# Recognition of a thioredoxin by a minibinder

The target was a thioredoxin from Chloroflexota, a member of a family known for thiol–disulfide exchange.

Target sequence: MAELDNIIDVSEETFDAEVIERSFEVPVVVDFWAPWCGPCRMLGPILERLAADPNLDFVLAKVNVDNNPRISMQFQVQGIPAVKAFLNGEIVSEFVGALPESKVRQFIEKLIPSEVDDAFNEAKSLLATHHWGEAEAFLQEFIEEFPTYPGARLLLARALLAQGKGCEAIDHLENSTDGTALLQAQRLMPLANFLCRVTTDDDDGVDPDEFEPIEMQYRQAARLLQRSNFEAAMDGLIEVLRQNKRYRKGEPRNVMLAIFELLGDNDTLTQTYRNELASVLF

Starting minibinder, 64 residues: MNLGKMSEEELFELYAELLELSEKDFEENGDDEFKIYTFYRRNPKTGKMEPTVDLYGKLYTPDN

The site on the target comprised a largely nonpolar stretch from Trp36 to Met42, loops around Ile80 and Ala98, and a polar helix bearing Ser102 and Lys103. The starting binder laid its first helix across target Met42, Leu99 and Pro100, while its first strand formed backbone hydrogen bonds with target Gln78, Ile80 and Ala98.

All structures and binding effects here are model predictions, and experiments might show otherwise.

## 1. F26M, F39L and Y40R

With the binder mutations F26M, F39L and Y40R, the predicted grip on the target loosened greatly. In the starting design, binder Phe26 had rested against target Ser102 and Lys103, Phe39 against target Gly97, and Tyr40 against target Trp36, Cys37 and Pro39. The variant could not be placed reliably. Losing these aromatic rings probably cost packing, but no single mutation could be blamed.

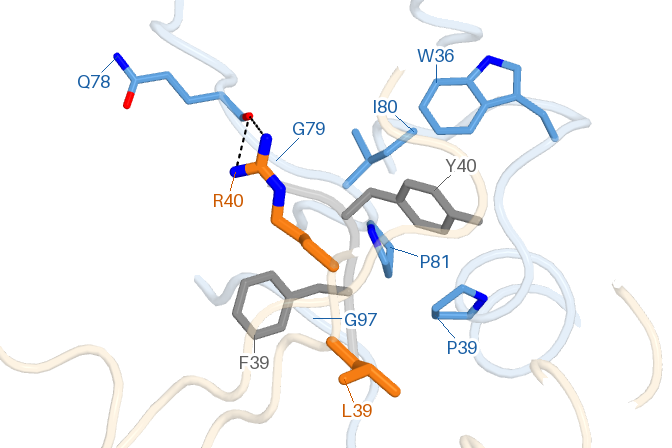
Y40R and F39L near target Trp36, Pro39 and Gly97, with old side chains in gray, new ones in orange and target residues in blue. The close-ups each come from a single predicted structure, whose polar contacts are dashed; only those that persist from model to model count as bonds in the text.

## 2. L19Y, E23W and Y37W

Relative to the working design, still the starting sequence, the L19Y, E23W and Y37W variant was predicted to bind far worse. Binder Leu19 and Tyr37 had both touched target Leu99, and binder Glu23 had hydrogen-bonded to target Ser102 and the Glu101 backbone. No dependable complex emerged, so crowding and lost hydrogen bonds remained only possible causes.

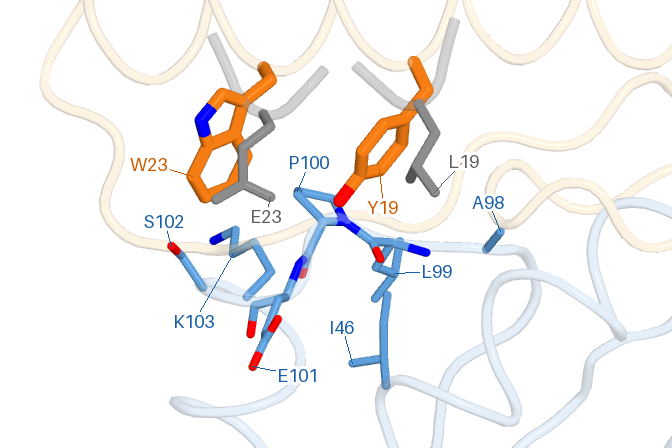
L19Y and E23W, superimposed on the earlier pose, near target Leu99, Pro100 and Ser102.

## 3. T38F

In the model, the T38F variant looked like a better binder than the working design. Thr38, in the binder's first strand, had touched target Pro39 and shared a backbone hydrogen bond with target Ala98. Phenylalanine kept both interactions and also packed against Ala98, although binder Leu19 lost contact with target Leu99. Fuller coverage of this nonpolar patch probably explained the gain, and T38F was carried forward.

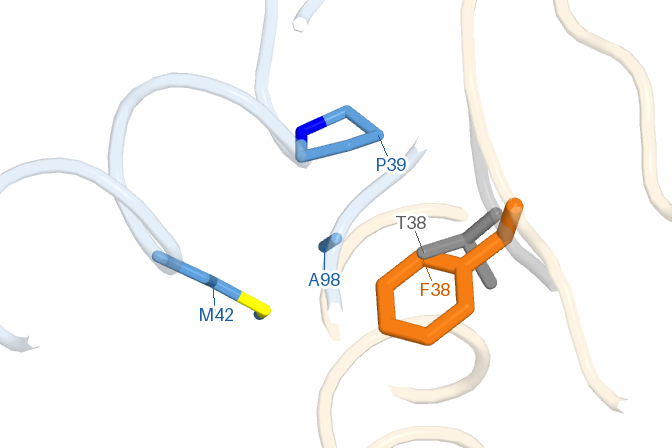
T38F beside target Pro39, Met42 and Ala98.

## 4. E23I, F26L and Y40E

By the model's reckoning, E23I, F26L and Y40E made a much weaker binder than the working design. Its position on the target was uncertain. Isoleucine could not reproduce the side-chain hydrogen bonding of binder Glu23 to target Ser102, and a carboxylate seemed a poor substitute for the binder Tyr40 ring against target Trp36 and Pro39.

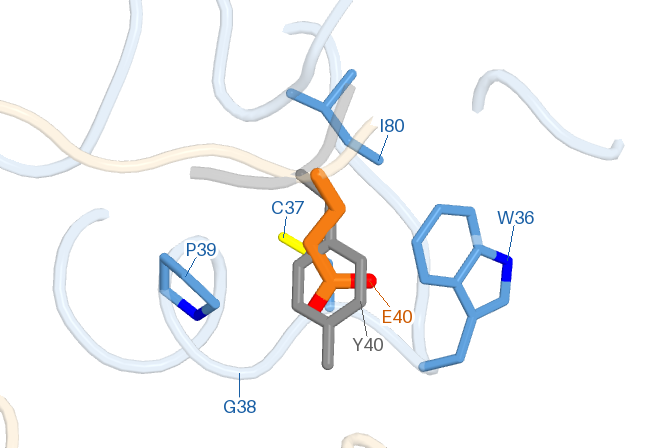
Y40E beside target Trp36, Cys37 and Pro39.

## 5. F12W, E23D and R41I

With F12W, E23D and R41I, the binder's computed hold on the target loosened sharply. Binder Trp12 reached beyond target Met42 to Gly38 and Arg41, and binder Ile41 settled on target Gly79, which the old arginine had only grazed. The shorter binder Asp23 still hydrogen-bonded to target Ser102 but lost the bond to its backbone. These contacts did not readily explain so large a decline.

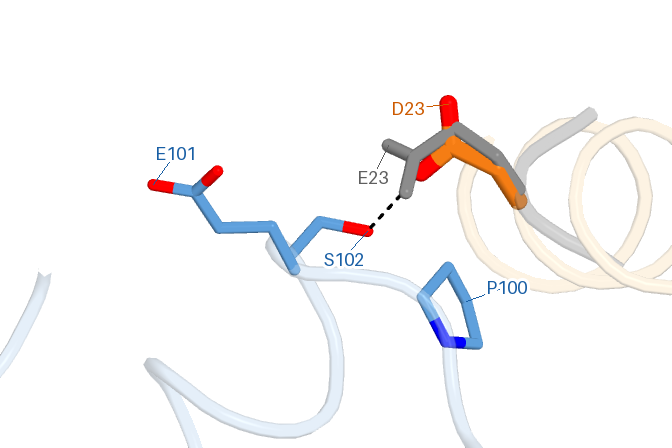
E23D beside target Pro100, Glu101 and Ser102.

## 6. F34N, Y37F and D54Y

The modelled grip of the F34N, Y37F and D54Y variant tightened greatly. In the binder's loop, Phe34 had lain against target Leu99, Pro100 and Lys103; Asn34 kept the Leu99 contact and hydrogen-bonded to the lysine. Binder residue 37 shifted from target Leu99 to Val96 and Gly97, and binder Asp32 gained a salt bridge with target Lys110. Binder residue 54 made no persistent contact before or after.

Better polar pairing with the target's lysines may have helped, though the mutations were not tested separately. All three entered the working design.

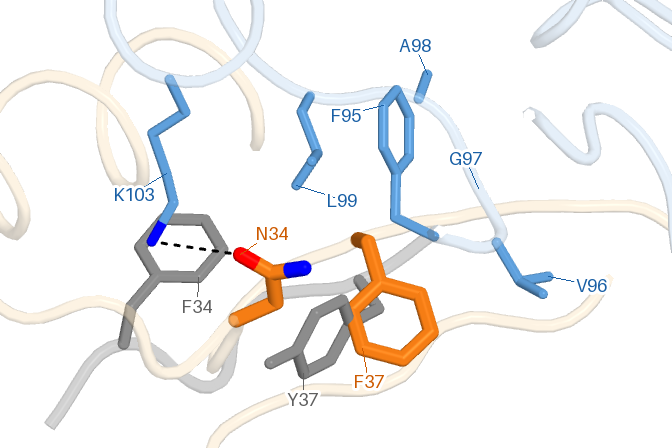
F34N and Y37F near target Val96, Leu99 and Lys103, with the old binder superimposed on the new pose.

## 7. F26K, F39I and R41M

Relative to the working design, the F26K, F39I and R41M variant was expected to bind far worse. Binder Phe26 had covered target Ser102, Lys103 and Gln106, and binder Phe39 had covered target Val96 and Gly97. Loss of these rings, or a new positive charge near target Lys103, may have mattered, but there was no trustworthy structure to inspect.

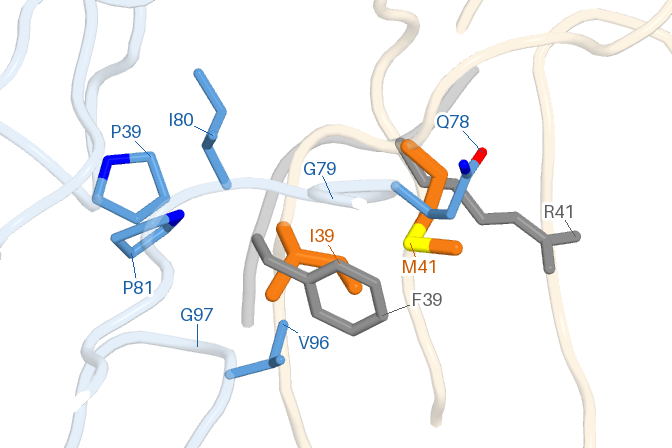
F39I and R41M near target Gln78, Gly79, Val96 and Gly97.

## 8. L19F, D32N and F39M

The L19F, D32N and F39M variant looked, in prediction, like a worse binder than the working design. Binder Phe19 gained target Met42, Ile46 and Ala98 while leaving Pro100. However, neutral Asn32 gave up the binder's salt bridge to target Lys110, and binder Met39 retained target Val96 but not Gly97. These losses apparently outweighed the contacts added here and elsewhere.

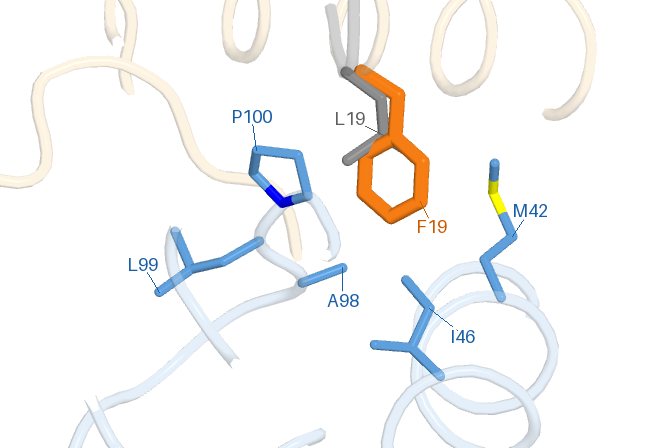
L19F among target Met42, Ile46, Ala98 and Leu99.

## 9. N34L

By the model's reckoning, the N34L variant was a much weaker binder than the working design. Leucine touched target Leu99 and Lys103 but could not accept the lysine's hydrogen bond, and binder Phe37 lost contact with target Gly97. Since leucine and asparagine are similar in size, the result suggested that this loop position needed a polar group, which the original phenylalanine had also lacked.

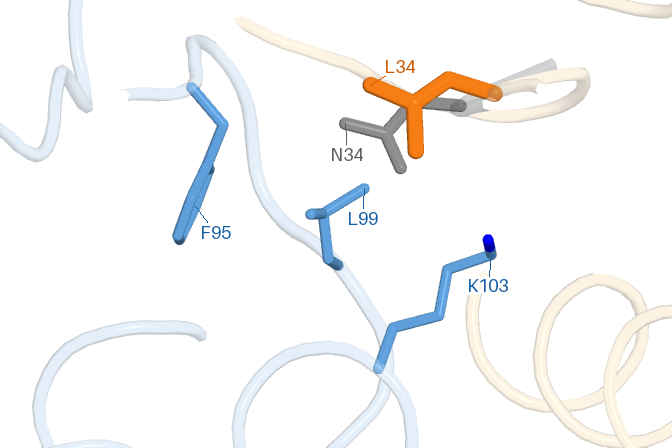
N34L beside target Phe95, Leu99 and Lys103.

## 10. F39N

With F39N, the binder's predicted hold loosened greatly. Binder Phe39 had spanned target Val96 and Gly97, whereas asparagine reached only the glycine. A small polar amide was probably unable to cover the valine's hydrocarbon side chain as the broad ring had.

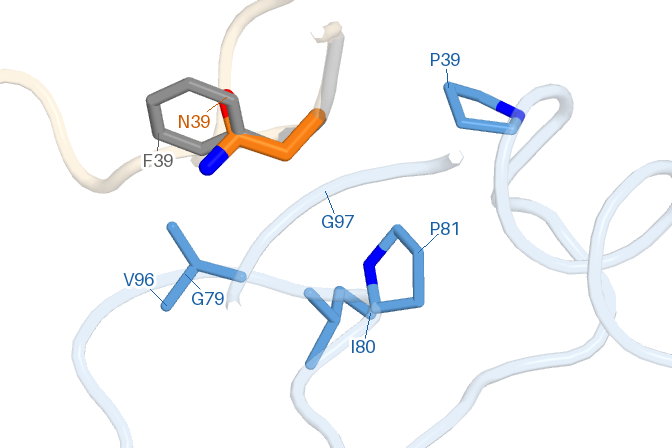
F39N near target Ile80, Val96 and Gly97.

## 11. F38P, Y40F and R41V

The computed grip of the F38P, Y40F and R41V variant tightened. Binder Pro38 gave up target Met42 but still met Pro39 and Ala98. It also kept the backbone hydrogen bond to Ala98, presumably through its carbonyl, since proline has no amide hydrogen.

Binder Phe40 preserved the tyrosine's interactions and added target Cys37, while binder Val41 packed against target Gly79, previously only brushed. In the helix, binder Leu19 exchanged target Pro100 for Met42 and Ala98. A closer nonpolar fit was a plausible joint effect, and all three mutations were carried forward.

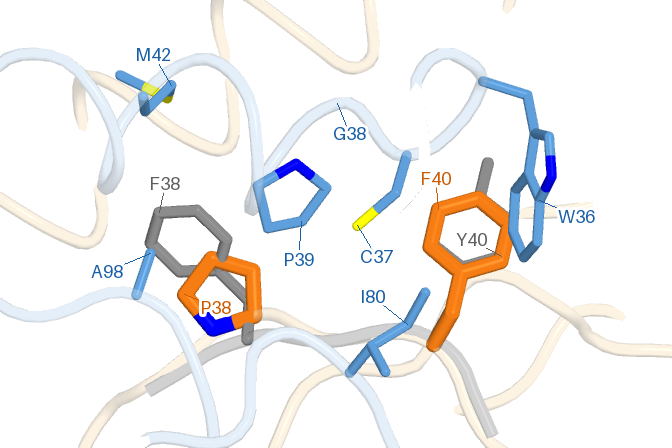
Y40F and F38P near target Trp36, Cys37, Pro39 and Ala98.

## 12. E23W, E33D and F37D

Relative to the working design, the E23W, E33D and F37D variant was predicted to bind far worse. Binder Trp23 left target Ser102 for the patch around Met42, Ile46 and Leu99, hydrogen-bonding to the Ala98 backbone, while binder Phe12 and Tyr15 lost target Met42. Binder Asp33 lacked the earlier backbone hydrogen bond to target Lys103, and binder Asp37 scarcely reached the target. The tryptophan's new contacts seemed to come at the expense of established ones.

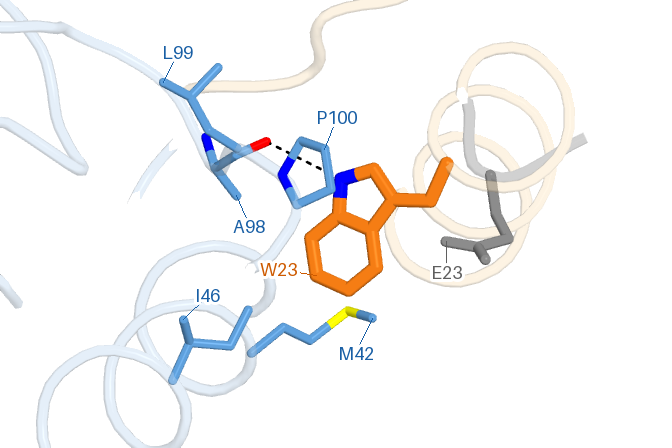
E23W near target Met42, Ile46 and Ala98, with the old binder superimposed on the new pose.

## 13. F12M, F37I and F39K

As modelled, the F12M, F37I and F39K variant looked like a worse binder than the working design. Binder Met12 added target Gly38 and Arg41, but binder Ile37 and Lys39 both lost target Val96. The salt bridge from binder Asp32 to target Lys110 also disappeared. Uncovering the valine may have contributed, as with F39N.

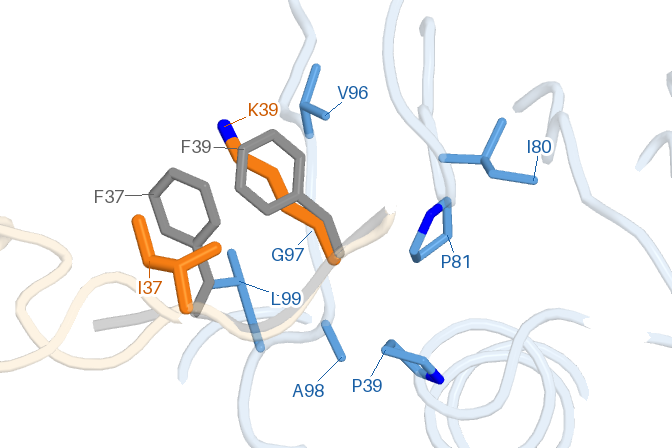
F39K and F37I near target Val96, Gly97 and Leu99.

## 14. F39Y

By the model's reckoning, the F39Y variant was about as good a binder as the working design. Tyrosine preserved the packing on target Val96 and Gly97, suggesting that the ring mattered and the hydroxyl was merely tolerated. Binder Phe12 gained target Gly38 and Arg41 without evident benefit. The working design kept Phe39.

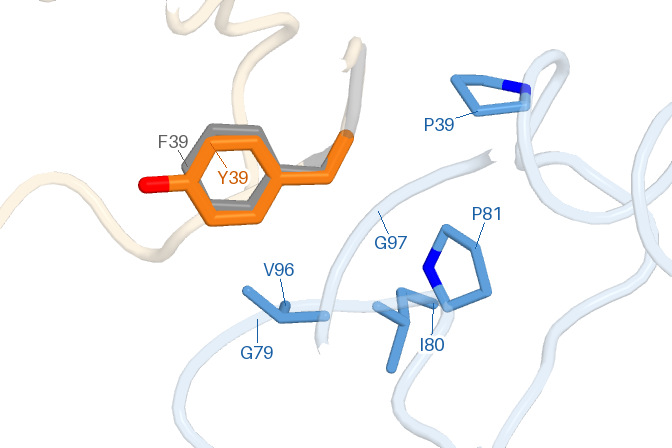
F39Y near target Pro81, Val96 and Gly97.

## 15. E8D, L19F and S22E

With E8D, L19F and S22E, the binder's expected hold loosened. Binder Phe19 added target Ile46 and Pro100, and binder Glu22 kept the serine's contact with Pro100 while forming a salt bridge with target Lys103. Binder Asp8 lost a glancing contact with target Arg41, and binder Val41 left target Gly79. The contacts alone did not account for the decline.

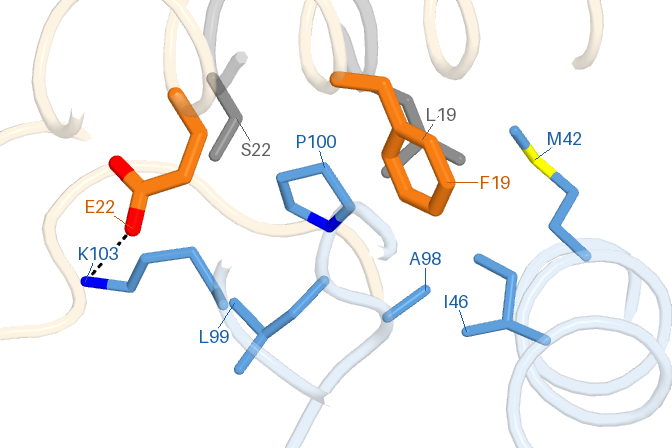
L19F and S22E near target Ile46, Pro100 and Lys103.

## 16. Y15R

The predicted grip of the Y15R variant loosened greatly. Tyr15, in the binder's first helix, had lain across target Gly38, Pro39 and Met42; with arginine, no reliable bound arrangement was found. A flexible, charged side chain was probably ill suited to this nonpolar surface.

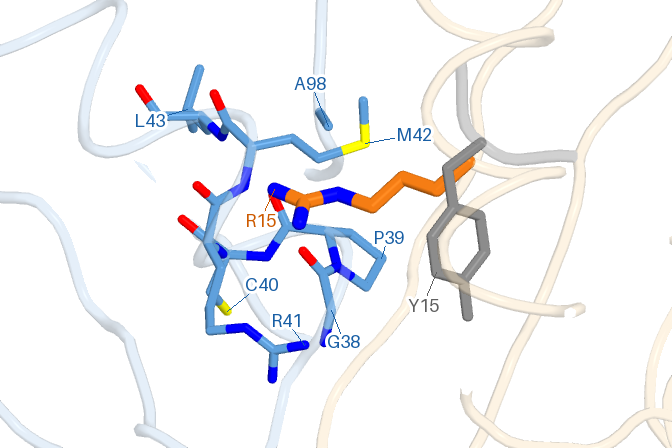
Y15R, superimposed on the earlier pose, near target Gly38, Pro39 and Met42.

## What the predictions favored

Design 11 was the best overall, with a confidently modelled interface and far better predicted binding than the start. Its net mutations were F34N, Y37F, T38P, Y40F, R41V and D54Y.

Final sequence: MNLGKMSEEELFELYAELLELSEKDFEENGDDENKIFPFFVRNPKTGKMEPTVYLYGKLYTPDN

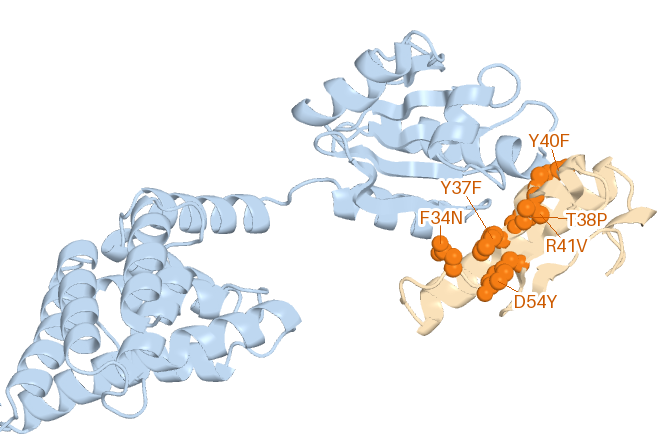
The final complex, with the target in pale blue, the binder in pale orange and side chains differing from the start as orange spheres.

The predictions favored a nonpolar binder strand, secured by backbone hydrogen bonds from positions 38 and 40 to target Ala98 and Ile80. Binder position 38 accommodated phenylalanine or proline, and position 39 did best with phenylalanine or tyrosine over target Val96 and Gly97. Rings at binder positions 37 and 40, the latter against target Trp36, and valine at 41 were supported only by combined mutations.

In the binder's helix, the favored arrangement placed Tyr15 over target Pro39 and Met42, Leu19 against target Leu99, Glu23 in a hydrogen bond with target Ser102, and Phe26 against target Lys103. The binder's loop called for polar partners for the target's lysines: Asn34 for Lys103 and, less certainly, Asp32 for Lys110.

Single mutations argued against arginine at binder position 15, leucine at 34 and asparagine at 39. Combined mutations cautioned against charges at 37, 39 or 40, aromatic bulk at 19, and replacing Glu23 or Phe26. Added contacts often failed to improve predicted binding when established packing or polar pairing was lost alongside them.